The target is DNA-directed RNA polymerase subunit omega from Hyphomonas neptunium.

Target sequence: MARVTVEDCIQKVPNRFELVLLAAHRARMIREGSPLTIDRDNDKDPVVSLREIAETSIDLKVVKEALISNLQDIRPGEENEREADRVALQAAPAATEDDVLRAYQAELESGRDDRL

Starting minibinder sequence: SLIRWAKEWAGAFAEEMKERLRDGTLNVIFAIEAAEALIAIVREFLAEPDASEEDRRIYRRMIPTLNSLVAALKRGASPDAIERIVDRLEAIIN

All structures and binding outcomes described here are computed predictions, not measurements.

## Round 1: Asn27Gly and Glu33Met

In the starting design, the first reference, loop residue Asn27 hydrogen-bonds to the backbone of target Ala103, and Glu33 on helix 2 touches target Leu21 and Val100. Scoring the two swaps suggests essentially unchanged binding, so the reference stays. Gly27 makes no lasting contact, while Met33 keeps both partners and adds target Tyr104. The loss and gain may offset each other.

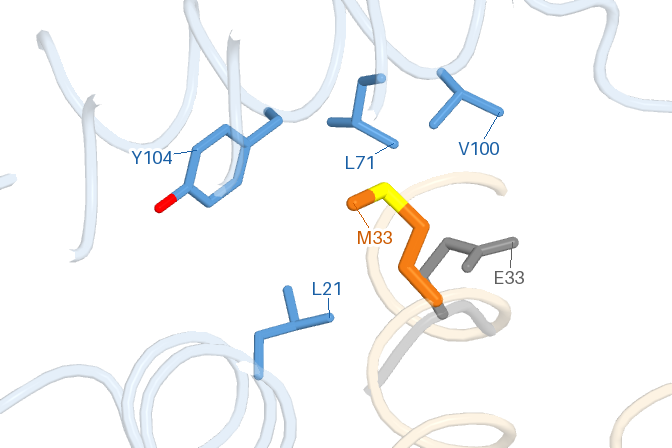
Glu33Met, with the old side chain gray, the new one orange, and target Leu21, Leu71, Val100 and Tyr104 blue. These views use one predicted model apiece and draw its polar contacts as dashes; the text goes by what most predictions agree on, which may be fewer bonds.

## Round 2: Phe30Met and Glu48Asp

Binder Phe30, on helix 2, lies against target Phe17, Glu18, Leu21, Tyr104 and Glu107; binder loop residue Glu48 forms a salt bridge with target Lys44. In the model, this variant may well bind as tightly as the reference, which is retained. Met30 trades target Glu18 for Ala103 and Asp48 keeps the bridge, so both appear to fill their predecessors' roles.

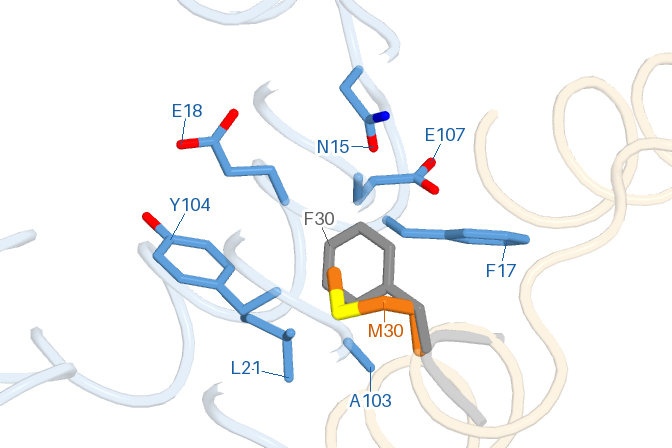
Phe30Met among target Phe17, Glu18, Leu21, Ala103, Tyr104 and Glu107.

## Round 3: Ala40Glu

Binder Ala40, on helix 2, has no stable target contact. Ala40Glu is predicted to leave the binder about as able to bind, and is not kept. Glu40 pairs with target Arg31, but the pose shifts and binder Leu2 and Trp5 each lose a contact, perhaps cancelling the benefit.

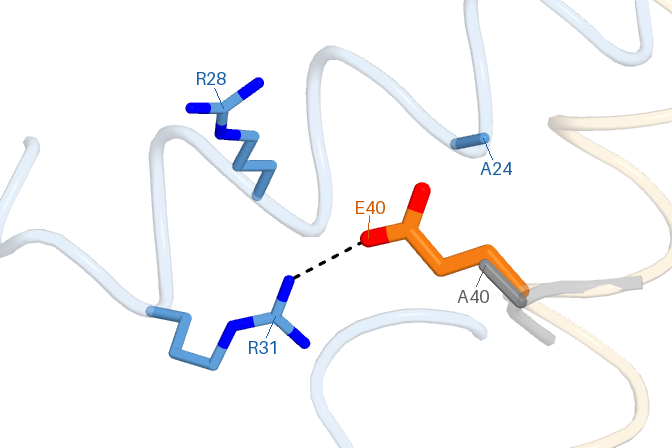
Ala40Glu near target Ala24, Arg28 and Arg31, with the old binder superposed on the new pose.

## Round 4: Phe30Met

Binder Phe30, which spans the target patch around Phe17, Leu21 and Tyr104, is now swapped by itself. Computed affinity stands roughly level with that of the reference, which remains. Met30 again exchanges target Glu18 for Ala103, suggesting that a flexible hydrophobic chain can replace the ring in this background.

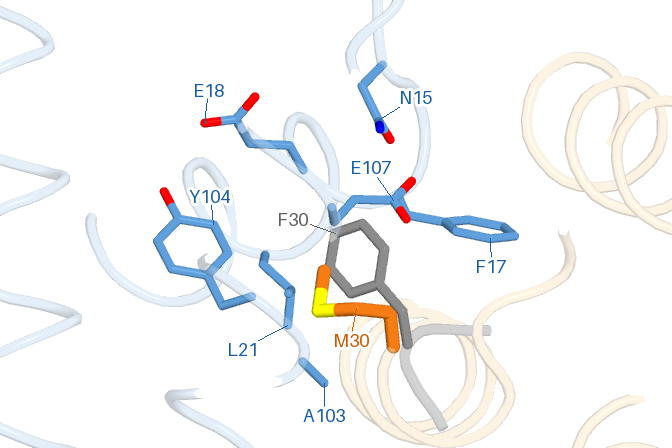
Phe30Met beside target Phe17, Leu21, Ala103 and Tyr104.

## Round 5: Trp9Met

Binder Trp9, on helix 1, contacts target Val20, Ala23, Pro46 and Leu50. Scoring Trp9Met predicts far better binding, and this variant becomes the reference. Met9 keeps target Val20 and Leu50, releases Ala23 and Pro46, and gains Val6. Binder Trp5, Ala37 and Glu44 newly reach target Thr5, Val20 and Pro46, respectively. Slender methionine probably fits this aliphatic surface better than a rigid indole, letting both helices settle against the target.

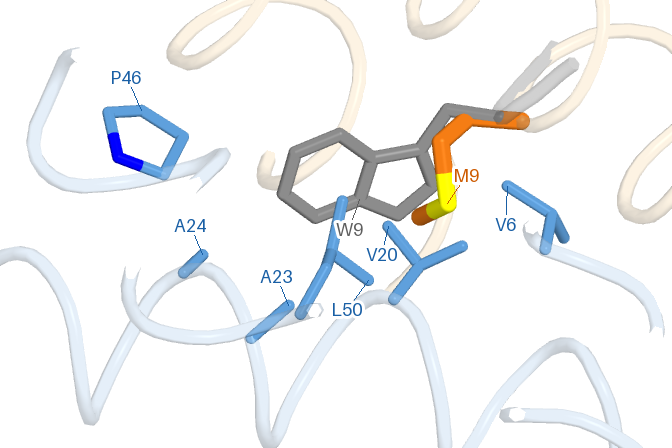
Trp9Met among target Val6, Val20, Ala23, Pro46 and Leu50.

## Round 6: Ile29Leu and Glu33Gln

On binder helix 2, Ile29 touches target Asp99, Val100 and Ala103, while Glu33 now touches only Val100. Modelled together, the swaps may well give binding as tight as that of the reference, and neither is adopted. Leu29 adds target Ala94 and Gln33 adds Leu21, but binder Asn27 and Phe30 lose packing against target Ala103, possibly an even trade.

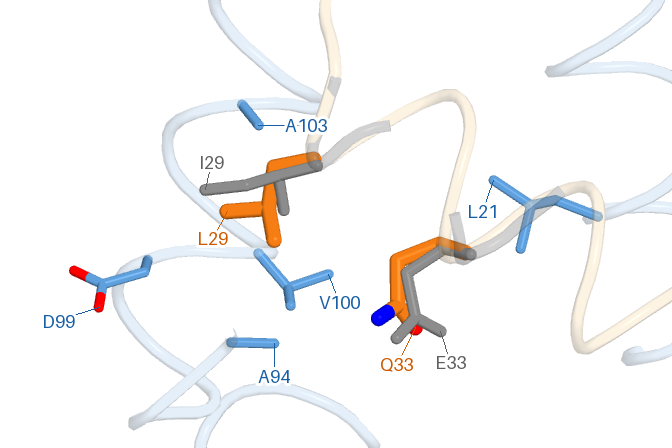
Ile29Leu and Glu33Gln with target Leu21, Ala94, Asp99, Val100 and Ala103.

## Round 7: Glu33Arg

This swap reverses the charge of binder Glu33, which rests on target Val100. The variant is expected to be about as able to bind, so the reference holds. Arg33 keeps that contact and forms a salt bridge with target Glu97. Charge at this position seems to matter little.

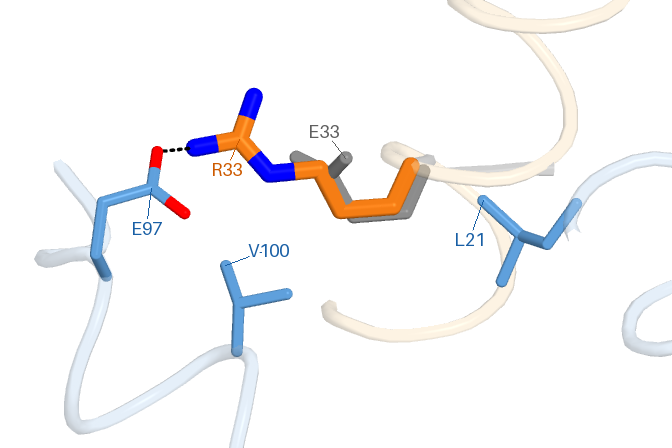
Glu33Arg near target Leu21, Glu97 and Val100.

## Round 8: Ile29Thr and Glu48Asp

Binder Ile29 sits against target Asp99, Val100 and Ala103, and binder Glu48 pairs with target Lys44. Predicted affinity after these swaps stands above that of the reference, and both are carried forward. Thr29 gives up only target Asp99, and Asp48 preserves the salt bridge. A small polar residue may suit the interface edge, and a shorter acid may lose less freedom on pairing, but neither swap is tested alone.

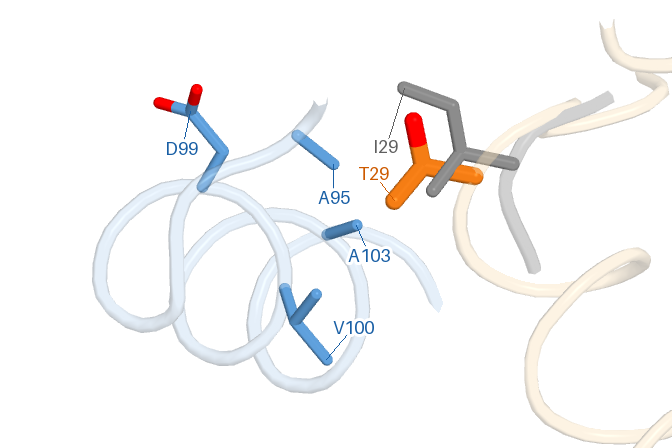
Ile29Thr beside target Ala95, Asp99, Val100 and Ala103.

## Round 9: Phe30Met

In the updated reference, binder Phe30 still touches target Phe17, Glu18, Leu21, Tyr104 and Glu107. Scoring Phe30Met here predicts far poorer binding, and the swap is dropped. The pose moves, Met30 loses target Tyr104 and Glu107, and binder Met9 leaves target Val20. Because the same swap is neutral in round 4, its effect probably depends on how the other residues seat the binder.

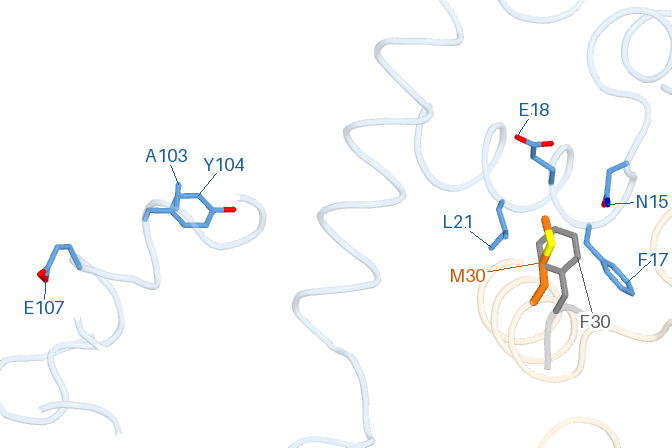
Phe30Met with target Phe17, Glu18, Leu21, Tyr104 and Glu107.

## Round 10: Ala31Leu and Ala37Val

On binder helix 2, Ala31 faces target Phe17, and Ala37 faces target Val20 and Leu21. By prediction, this variant may well bind far less tightly than the reference, and it is set aside. The binder cannot be placed reliably, so its new contacts are unknown. One or both larger side chains may crowd a closely fitted surface.

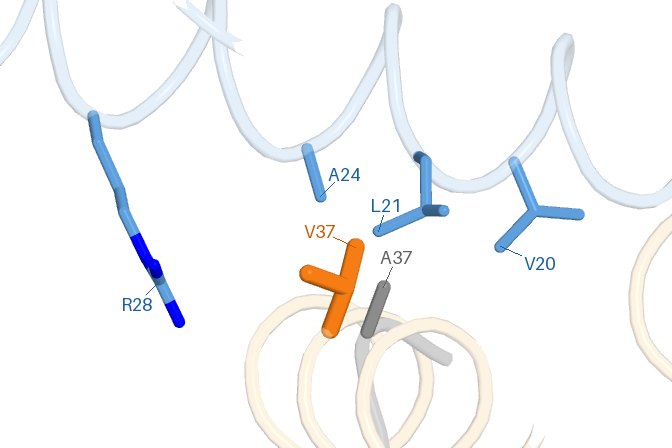
Ala37Val near target Val20, Leu21, Ala24 and Arg28.

## Round 11: Trp5Ile and Phe30Met

Binder Trp5, on helix 1, spreads over target Val4, Thr5, Val6, Val47, Leu50 and Arg51, while binder Phe30 covers the patch around target Phe17 and Tyr104. The pair is predicted to leave the binder slightly better able to bind, giving a new reference. Ile5 touches only target Val47, and Met30 retains all the ring's partners. Only Trp5Ile separates this variant from that of round 9, so the smaller residue may permit a pose that accommodates Met30.

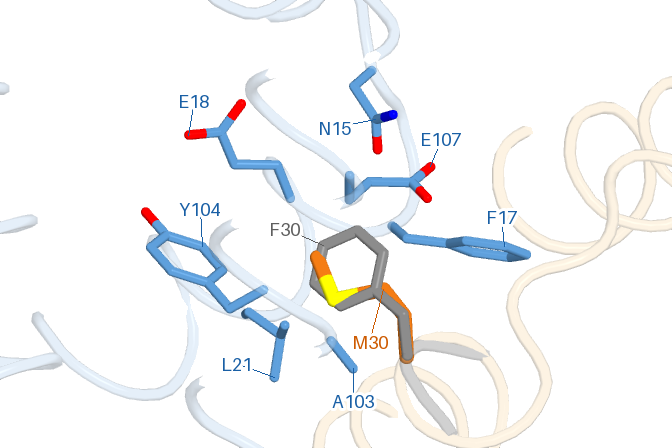
Phe30Met amid target Phe17, Glu18, Leu21, Tyr104 and Glu107.

## Round 12: Ala40Glu

Binder Ala40 still lacks a consistent target partner. Modelled affinity after Ala40Glu stands about level with that of the reference, so alanine stays. Glu40 merely grazes target Ala24 and Arg28, and is probably too peripheral to contribute much.

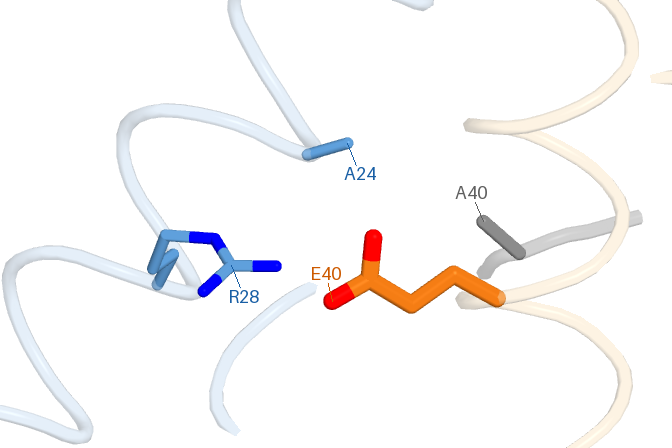
Ala40Glu beside target Ala24 and Arg28.

## Round 13: Ala12Asp and Ala31Phe

Binder Ala12, on helix 1, lies against target Arg16, and binder Ala31 against target Phe17. Scoring the pair predicts far poorer binding, and neither swap is kept. No reliable arrangement of the complex emerges. As in round 10, bulk at binder position 31 may collide with target Phe17, although Asp12 could also be responsible.

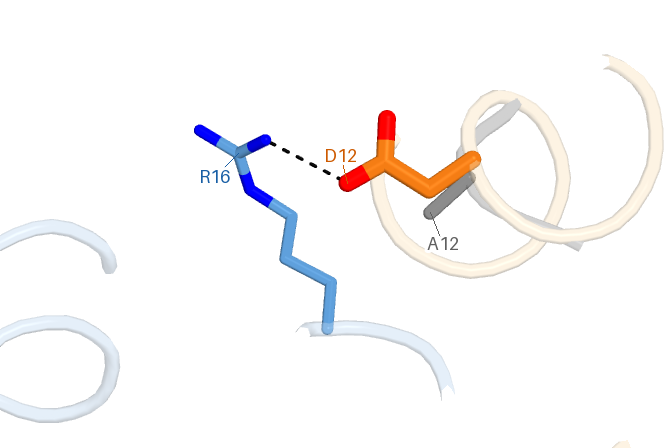
Ala12Asp near target Arg16, with the old binder superposed on the new pose.

## Round 14: Glu16Leu and Asp48Glu

Binder Glu16, on helix 1, touches target Arg16 and Phe17, engaging Arg16 through a salt bridge and a hydrogen bond to its backbone. It also lies near the like-charged target Glu107. Binder Asp48 pairs with target Lys44. As modelled, the variant may well bind less tightly than the reference, which stands. Leu16 keeps the packing but neither polar bond, Glu48 keeps its bridge, and binder Met30 loses target Phe17 and Glu18. The missing polar bonds are a plausible cause, though the swaps are not separated.

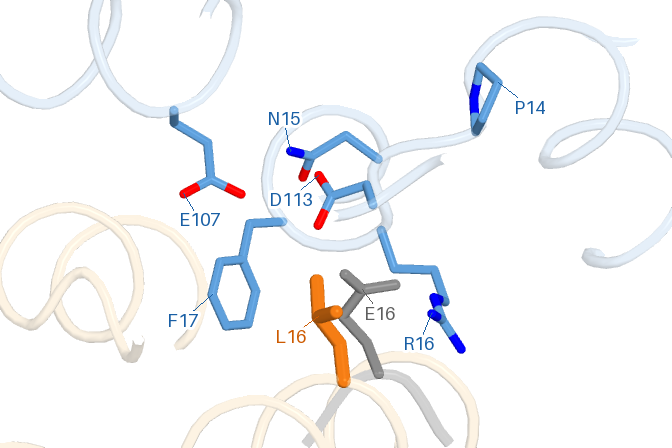
Glu16Leu with target Asn15, Arg16, Phe17 and Glu107.

## Round 15: Glu16Phe

Binder Glu16, bonded to target Arg16 and resting on Phe17, is now the only residue changed. Glu16Phe is expected to leave the binder less able to bind, and is not adopted. Phe16 contacts target Asn15, Arg16 and Phe17 without polar bonds, and binder Ala12 and Glu15 also lose interactions with Arg16. Hydrophobic contact apparently cannot replace the carboxylate.

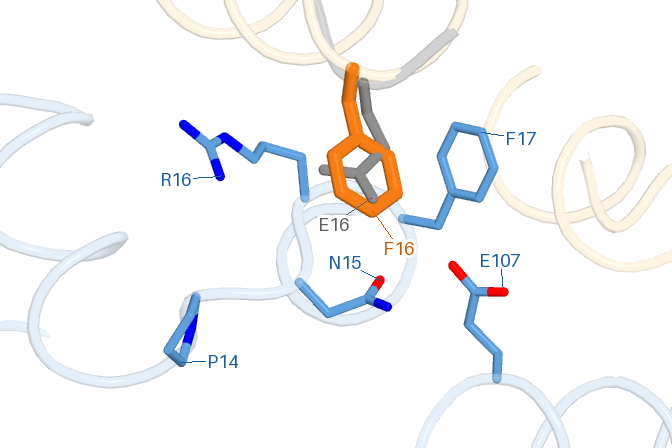
Glu16Phe with target Pro14, Asn15, Arg16, Phe17 and Glu107.

## Final design and target preferences

The best design overall is that of round 11, carrying Trp5Ile, Trp9Met, Ile29Thr, Phe30Met and Glu48Asp. It is predicted to bind far better than the starting design.

Final sequence: SLIRIAKEMAGAFAEEMKERLRDGTLNVTMAIEAAEALIAIVREFLADPDASEEDRRIYRRMIPTLNSLVAALKRGASPDAIERIVDRLEAIIN

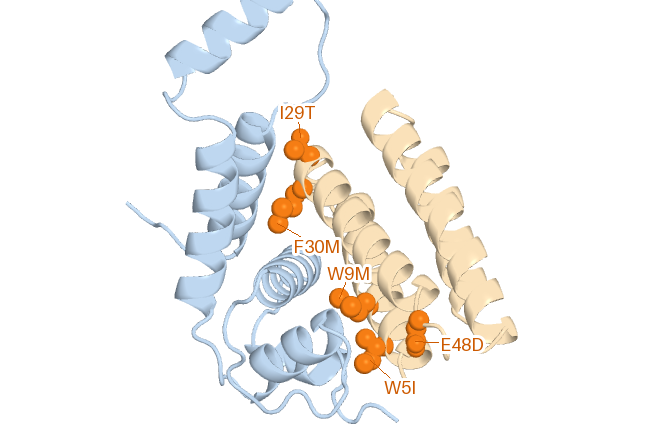
The final complex, with the target pale blue, the binder pale orange and side chains that differ from the start as orange spheres.

The predictions favor a closely fitted hydrophobic face bordered by acids. Methionine at binder position 9, against target Val6, Val20 and Leu50, gives the clearest single gain. Binder Phe13, Met17, Leu26, Met30, Ala31 and Ala34 surround target Phe17, while binder Ile41 and Phe45 cover target Pro46. Glutamate is preferred to hydrophobic residues at binder position 16, facing target Arg16, and binder Glu44 and Asp48 pair with target Arg31 and Lys44.

Within the binder, Thr29 with Asp48 is favored as a pair, as is, slightly, Ile5 with Met30. Positions 33 and 40 tolerate the swaps tried without benefit. The predictions disfavor tryptophan at position 9, and Met30 alongside Trp5 once Met9, Thr29 and Asp48 are present. They also favor keeping alanine at positions 12, 31 and 37, although that evidence comes only from paired swaps that each enlarge position 31.